# Minibinder substitutions against a glyoxalase family protein

The target is a glyoxalase/bleomycin resistance/dioxygenase family protein from Gammaproteobacteria.

Target sequence: MNKTHISLDVRNLDAALAFYRNFLQAEPAKVRPGYANFELDNPPLKLALNQANEGSVSHLGVQVADREAVFQSIERLQAAGLETLVETDTDCCHAVQDKVWIADPDGHRWEVFVVKGDAHNPEAEPCDCSCSA

Starting binder: GRSLTRRHRGYRITVEAEDAEVEVDGNTLIVRALLRIRIRDPDGDEEVFPRNIEIVSPYDPDREDPEEVAERKMEEALEAIMDQVEQRL

Modelled complex:
Amino acid sequence: MNKTHISLDVRNLDAALAFYRNFLQAEPAKVRPGYANFELDNPPLKLALNQANEGSVSHLGVQVADREAVFQSIERLQAAGLETLVETDTDCCHAVQDKVWIADPDGHRWEVFVVKGDAHNPEAEPCDCSCSA
Amino acid sequence: GRSLTRRHRGYRITVEAEDAEVEVDGNTLIVRALLRIRIRDPDGDEEVFPRNIEIVSPYDPDREDPEEVAERKMEEALEAIMDQVEQRL
């Protein structure tokens, strides 16, 4: 498994950024209005900060390496009798599972997800344009 | 279809479920739908994103009506998807 994902709602993004820069000894990987994140390799962490009216944990996750890992997680979770919400990305005419959500008994949401790779995919096959049906 | 609309930071977000299907397999309920996620930015420009979802839930066929459970699960899914969309704006 690749990275733990933690998504937090924070009341003051600038204050949170100052805290996490110090705590993580790192600069944010992305900063935009109302949002920032950190990506670390050690520990493997993707931390998202969302500006909101209240401070809380928004959701949690596990970023995995590829879609096969997402598929294997879905199968395991469903075989264990857990309720799953699967989201499928459409790559032209094909459905590709890219994340699954589960909730623990207290309602904490976890996503197991793959980050879309770079935009370059030299093996991508041309979509049959008639598949819009 | 079922839909949910919220306003967030000047955006208007609509999540609408289309082509909802309910399947029962023993003690398992499966709900599938195509979601259309409509995001109108503060300048009035709009983008629409399709997302297929599949909810797989254990349920008790002796005690529960599958249509009632599916309706509730769809409502919960739309709320969850809406929450995620809001976070990314």

All structures and outcomes here are computed: they are plausible predictions, untested by experiment.

## Glu54→Lys and Ile55→Leu

This variant is predicted to bind more loosely than the starting design. Both positions lie in the binder's fifth strand. Lys54 keeps the backbone hydrogen bonding to target Val86, and Leu55 adds packing against target Glu83 and Leu85. However, binder Arg51 loses its salt bridge to target Asp98, and binder Gln87 its hydrogen bond to target Ser58, which may outweigh that packing.

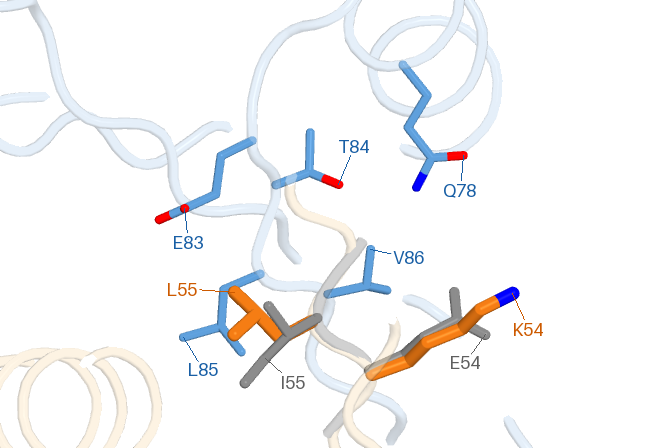
Glu54→Lys and Ile55→Leu near target Glu83, Leu85 and Val86, with old side chains gray, new ones orange and target residues blue. Dashes in these pictures mark polar contacts in a single prediction; the discussion ignores those that don't recur across predictions.

## Glu76→Pro and Leu89→Phe

Relative to the starting design, this pair seems to leave modelled complex formation unaffected. Pro76 removes a negative charge near target Glu83, but proline suits a helix poorly, so the effects may cancel. Phe89, at the binder's tip, only grazes target Pro33.

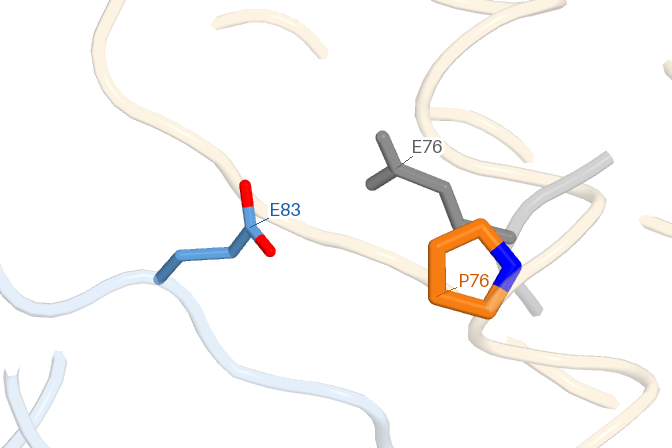
Glu76→Pro beside target Glu83.

## Ser57→Pro and Lys73→Val

These substitutions are predicted to hurt binding badly. The binder's strand residue Ser57 and helix residue Lys73 normally hold target Glu83 by a hydrogen bond and a salt bridge, respectively. Neither replacement offers such chemistry, and the variant cannot be placed reliably on the target.

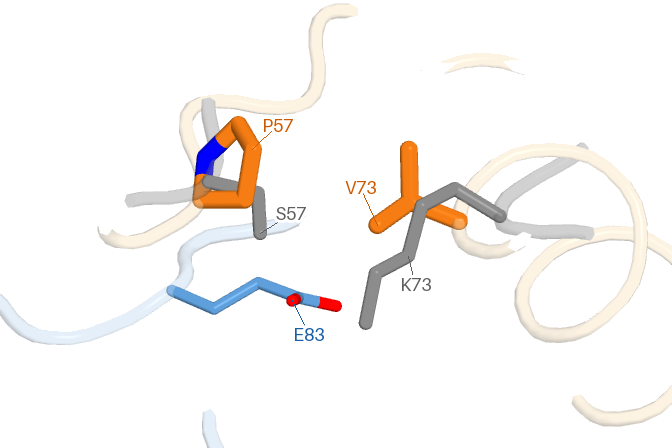
Ser57→Pro and Lys73→Val with target Glu83.

## Ile53→Val and Gln84→Glu

This variant brings a predicted gain in affinity and becomes the current lead. The smaller Val53 still packs against target Leu85. In the binder helix, Glu84 trades packing on target Trp101 for packing and a salt bridge with target Lys99. That charge pair plausibly outweighs repulsion from nearby target Glu87, though Val53 may also contribute.

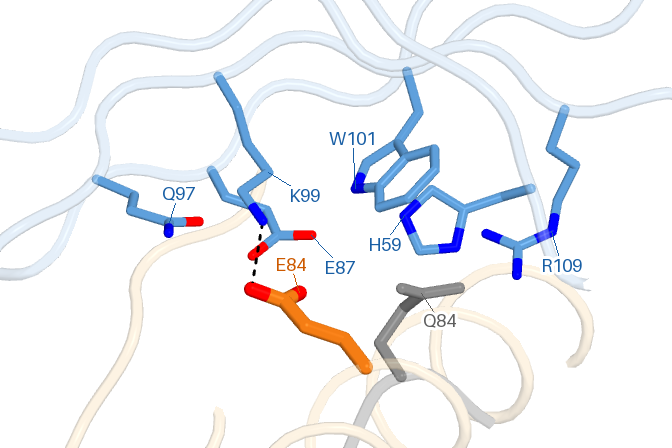
Gln84→Glu among target Glu87, Lys99 and Trp101.

## Pro50→His and Arg88→Asp

Modelled affinity is maintained, and the current lead stays. His50, in the strand, gains a backbone hydrogen bond with target Thr90. Asp88, at the helix end, gives up arginine's hydrogen bonds to target Arg32 and Gln97 but removes a positive charge near target Lys99. Gains and losses may balance.

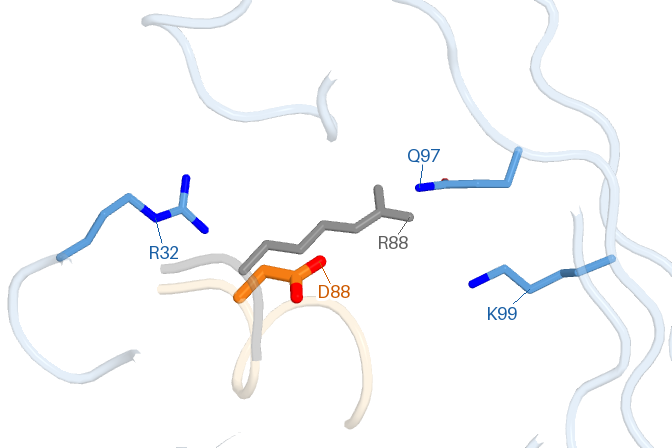
Arg88→Asp near target Arg32, Gln97 and Lys99.

## Gln87→Tyr and Arg88→Leu

In predicted affinity, this variant is probably indistinguishable from the current lead. Tyr87 spreads across target Ser7, Tyr35, Ala48, Asn50 and His59, and hydrogen-bonds to target His5. Leu88 keeps the backbone bond with target Arg32 but loses the bond to Gln97, while binder Asp83 loses its salt bridge to target Arg109. Broader contact does not guarantee a better design.

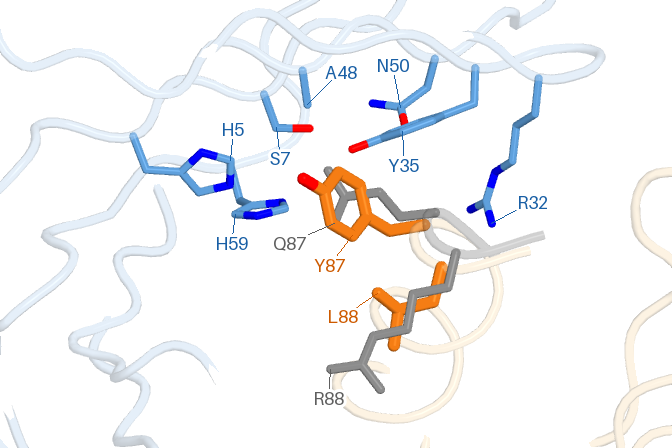
Gln87→Tyr and Arg88→Leu near target His5, Arg32, Tyr35 and His59.

## Glu54→Ile, Ile55→Thr and Ala77→Val

Relative to the current lead, these substitutions are predicted to strongly disfavor complex formation. Ile54 still pairs with target Val86, and Thr55 and the helix's Val77 still touch target Leu85. Polar threonine may suit that leucine poorly, and valine may crowd it. Binder Asp83 and Gln87 also lose contact with target Arg109 and Asn50, respectively.

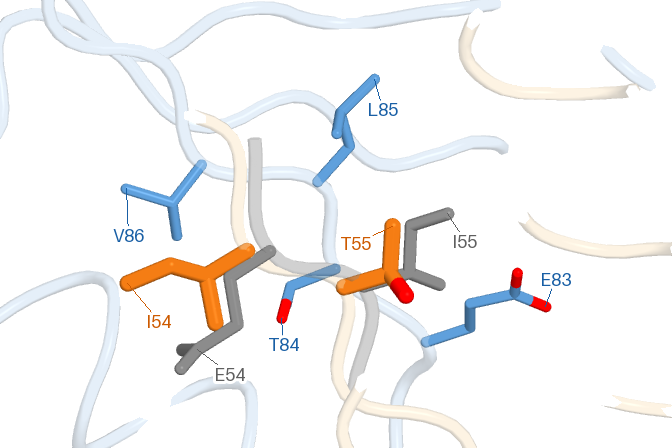
Glu54→Ile and Ile55→Thr along target Glu83 to Val86.

## Ile55→Met and Ser57→Thr

The change is predicted to be neutral for binding. Thr57 retains a hydroxyl and the hydrogen bond to target Glu83, while hydrophobic Met55 reaches both Glu83 and Leu85 of the target. This conserved chemistry may explain the tolerance, although binder Ala77 and Asp83 lose their contacts with target Leu85 and Arg109.

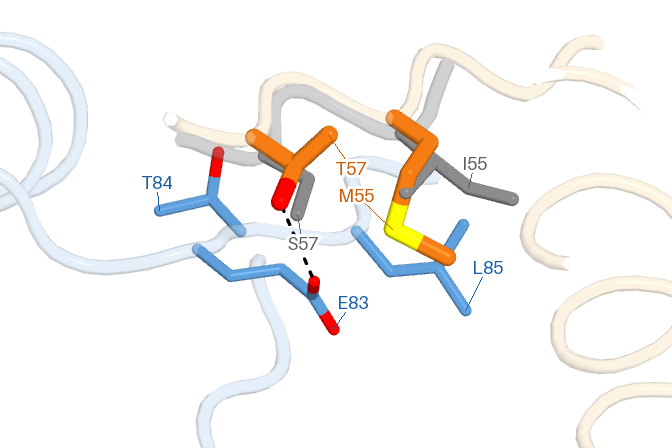
Ile55→Met and Ser57→Thr beside target Glu83 and Leu85.

## Val53→Ala, Glu76→Arg and Gln87→Thr

This variant shows a predicted loss of affinity. Ala53 scarcely reaches target Leu85, and binder Ile55 also stops packing there, suggesting an underfilled hydrophobic patch. Arg76 finds no lasting partner. Thr87 exchanges contacts with target Ser7 and Asn50 for packing on target His59.

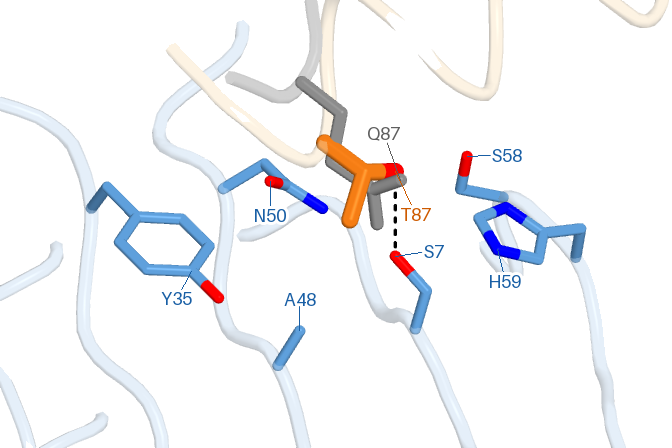
Gln87→Thr near target Ser7, Asn50 and His59.

## Glu54→Tyr and Ile81→Met

Computed affinity worsens. Tyr54 adds packing on target Val86 and Thr88 and a hydrogen bond to target Gln97, but the helix's Met81 largely lets go of target Glu87. Binder Val53 and Ala77 stop packing on target Leu85, and the salt bridge to target Arg109 disappears. The new contacts apparently do not compensate.

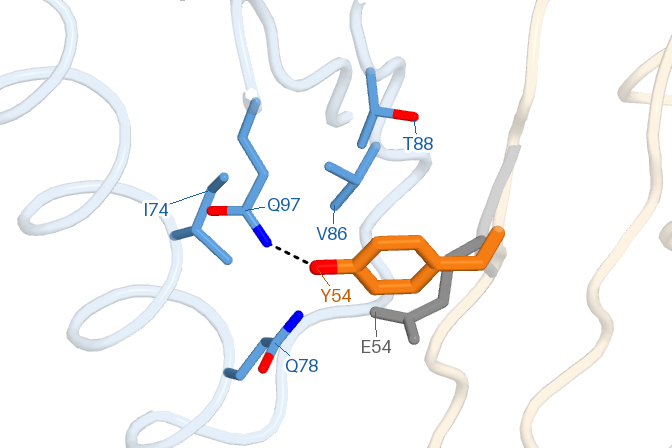
Glu54→Tyr near target Val86, Thr88 and Gln97.

## Phe49→Ala, Pro50→His and Asn52→Arg

This variant is predicted to bind more tightly and becomes the current lead. The contacts explain little: position 49 has no stable target partner before or after, His50 only brushes target Thr90, and Arg52 keeps the backbone pairing with target Thr88. Binder Ile55 gains packing on target Glu83. Added positive charge may suit this acidic target strand, but no single substitution can be credited.

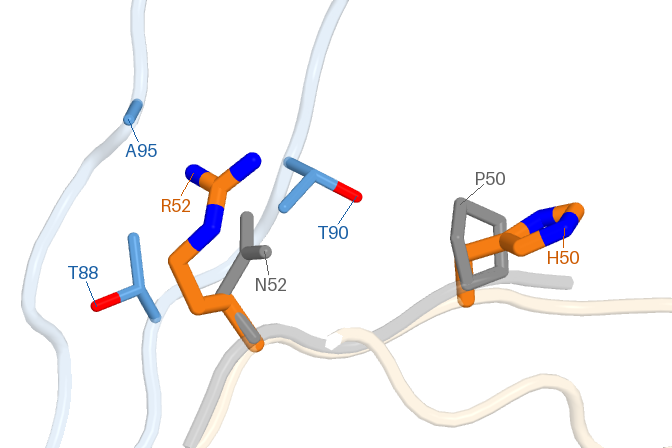
Asn52→Arg and Pro50→His near target Thr88 and Thr90.

## His50→Val and Ser57→Pro

Relative to the current lead, this pair is predicted to disfavor complex formation severely. Val50 loses a faint contact with target Thr90, and Pro57 touches target Glu83 without hydrogen-bonding to it. The binder shifts, and its Arg51 loses the salt bridge to target Asp98. Proline at 57 is the likelier cause, since the hydroxyl-bearing threonine was tolerated there.

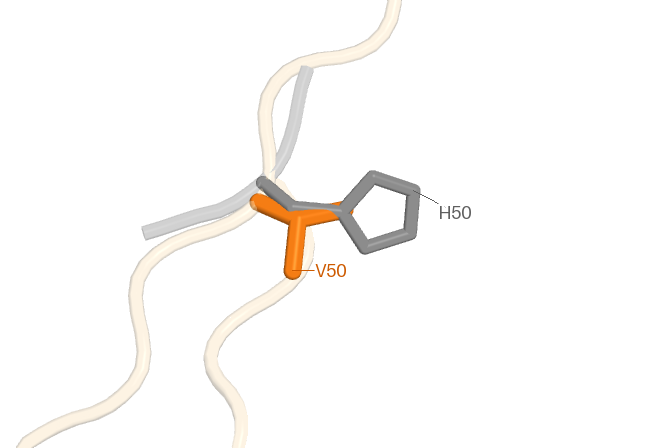
His50→Val, with the old binder laid onto the new pose and no target residue close enough to draw.

## Arg9→Phe and Glu54→Tyr

These substitutions are expected to hurt binding greatly. In a binder loop, Phe9 packs on target Pro33, Gly34 and Gln51 but cannot make arginine's hydrogen bond to the Gln51 backbone. Tyr54 again packs on target Val86. Losing the two charged side chains may matter, though the contacts hardly account for so large a decline.

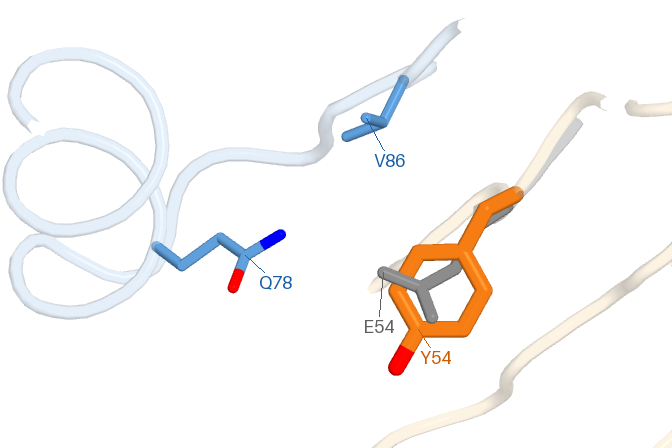
Glu54→Tyr near target Gln78 and Val86.

## Glu21→Arg, Arg51→Lys and Lys73→Ser

Predicted affinity falls with this variant. Binder position 21 makes no lasting target contact. Lys51 keeps the salt bridge to target Glu87 but not the one to Asp98, perhaps because it lacks arginine's broad guanidinium group. Short, uncharged Ser73 forfeits the salt bridge to target Glu83.

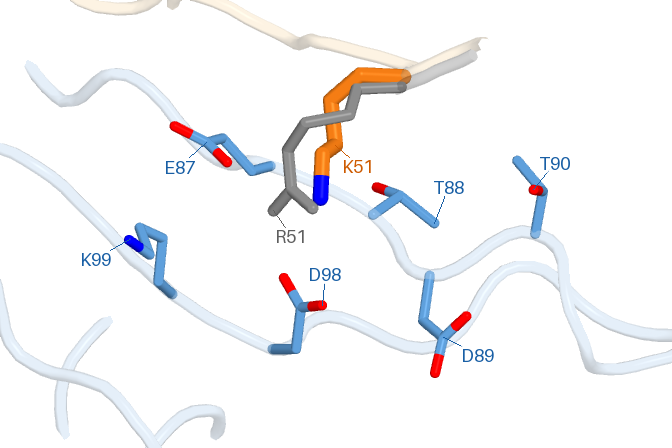
Arg51→Lys among target Glu87, Asp89 and Asp98.

## Ala80→Ile and Leu89→Gln

Modelled affinity improves, making this variant the current lead. Ala80 hardly reached the target from the helix, whereas Ile80 packs against target Leu85, Trp101 and Arg109, apparently filling a gap. Gln89 adds a backbone hydrogen bond with target Arg32. Either may contribute, and the gain comes despite binder Ile55 no longer packing on target Glu83.

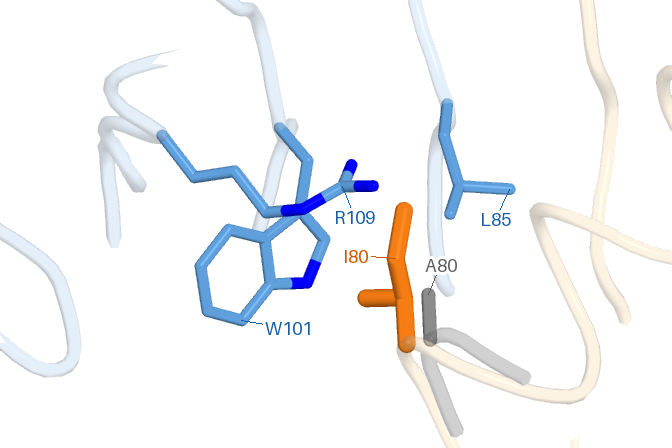
Ala80→Ile against target Leu85, Trp101 and Arg109.

## Arg51→Asn, Ala77→Leu and Ile80→Tyr

This variant is expected to bind far more loosely than the current lead. Neutral Asn51 hydrogen-bonds to target Glu87 but loses the salt bridges to that residue and Asp98. Leu77 and Tyr80 both contact target Leu85, and Tyr80 hydrogen-bonds to target Arg109. Their bulk may nonetheless strain the fit, as binder Glu84 stops packing on target Lys99.

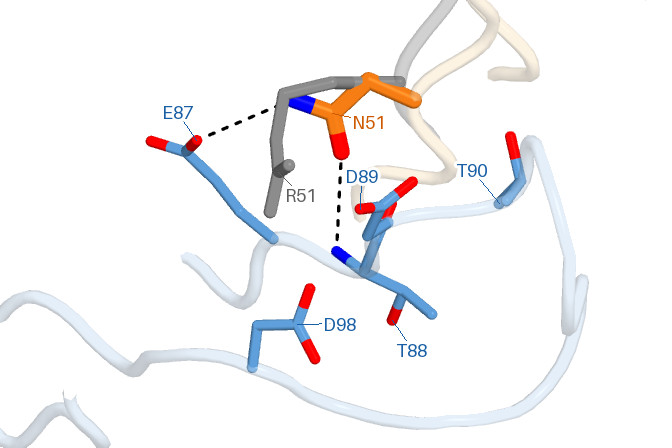
Arg51→Asn near target Glu87 and Asp98.

## Glu54→Asp and Ile81→Val

Relative to the current lead, modelled complex formation seems unaffected. Asp54 preserves both the negative charge and the backbone pairing with target Val86. Val81 makes less contact with target Glu87, perhaps offset as binder Glu76 bridges to target Arg109 and binder Arg9 engages target Pro33.

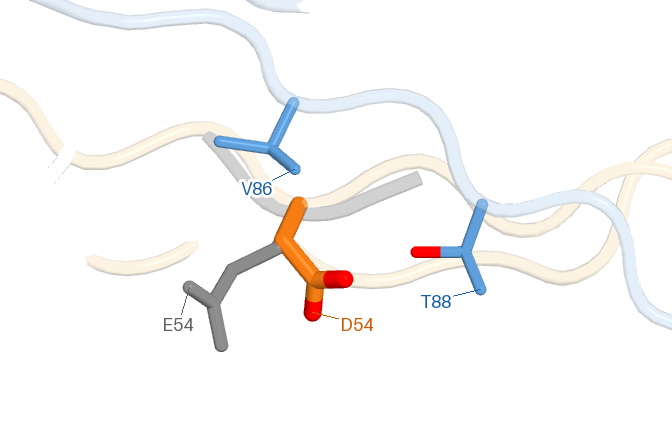
Glu54→Asp beside target Val86 and Thr88.

## Ile80→Tyr, Ile81→Tyr and Gln87→His

These helix substitutions are predicted to hurt binding sharply. Tyr80 loses contact with target Leu85, Tyr81 hydrogen-bonds to target Glu87, and His87 leaves target Arg32, Asn50 and Ser58 for Asp9. The binder moves, breaking its Arg51 salt bridge to target Asp98. The adjacent aromatic rings may be too large for the original fit.

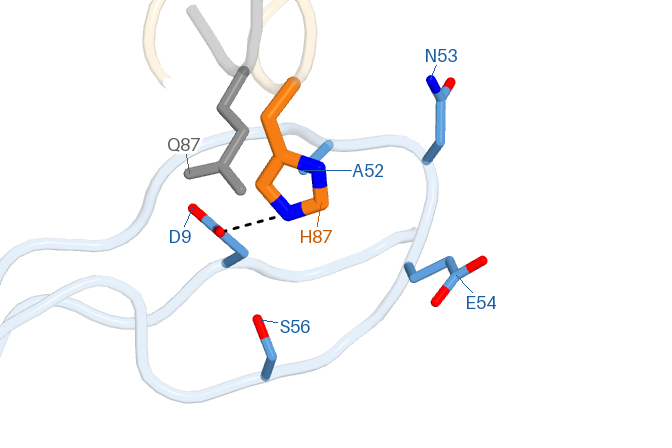
Gln87→His near target Asp9, with the old binder laid onto the new pose.

## Arg9→Ser, Val53→Trp and Glu54→Tyr

This variant shows a large predicted loss of affinity. Ser9 loses contact with target Gly34. Trp53 still packs on target Leu85 but may be oversized there. Tyr54 contacts target Val86 and Gln97, yet once more appears in a less favorable design.

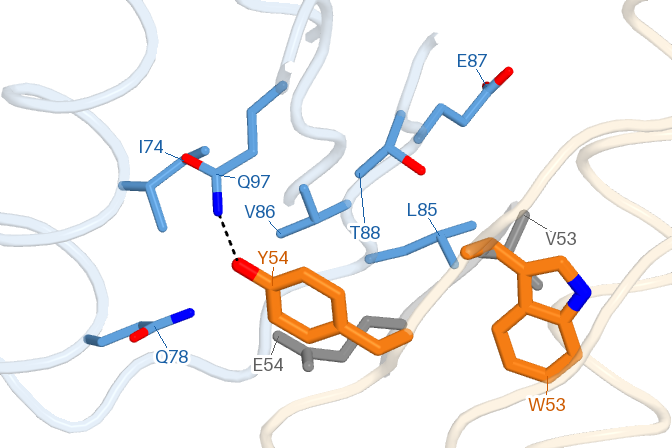
Val53→Trp and Glu54→Tyr near target Leu85, Val86 and Gln97.

## The final design

The best design carries Phe49→Ala, Pro50→His, Asn52→Arg, Ile53→Val, Ala80→Ile, Gln84→Glu and Leu89→Gln. It is predicted to bind far better than the starting design, with a confidently modelled interface.

Final binder: GRSLTRRHRGYRITVEAEDAEVEVDGNTLIVRALLRIRIRDPDGDEEVAHRRVEIVSPYDPDREDPEEVAERKMEEALEIIMDEVEQRQ

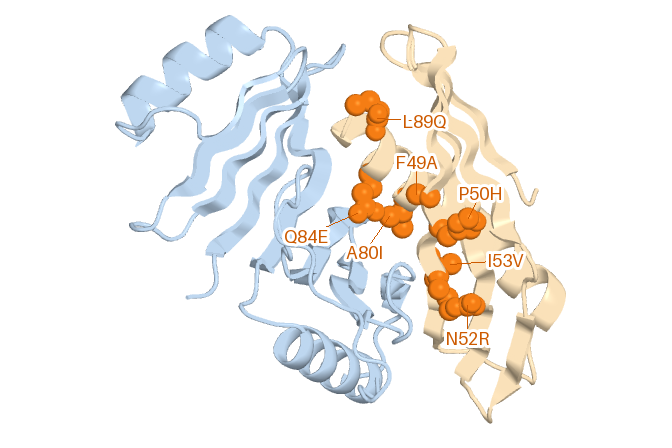
The final complex, with the target pale blue, the binder pale orange and substituted side chains as orange spheres.

## What the predictions favor

The predictions favor a binder strand whose positions 52, 54 and 56 pair through the backbone with target Thr88, Val86 and Thr84, supported by a helix. Because substitutions came in groups, individual preferences remain inferences.

Around target Leu85, moderate hydrophobic side chains fare best: valine at binder position 53, isoleucine at 55, alanine at 77, and isoleucine at 80, which also reaches target Trp101 and Arg109. Isoleucine or valine suits binder position 81, beside target Glu87.

Complementary polar groups surround this patch. The favored binder residues are Arg51 for target Glu87 and Asp98, Lys73 and a hydroxyl at 57 for target Glu83, and Glu84 for target Lys99. Arg9 and an acidic residue at 54 also appear worth keeping, while position 88 tolerates varied chemistry.

The predictions argue against proline at 57, removing the charge at 51 or 73, enlarging Ala77, shrinking Val53, and placing large aromatic rings at 53, 54, 80 or 81, even where they add contacts.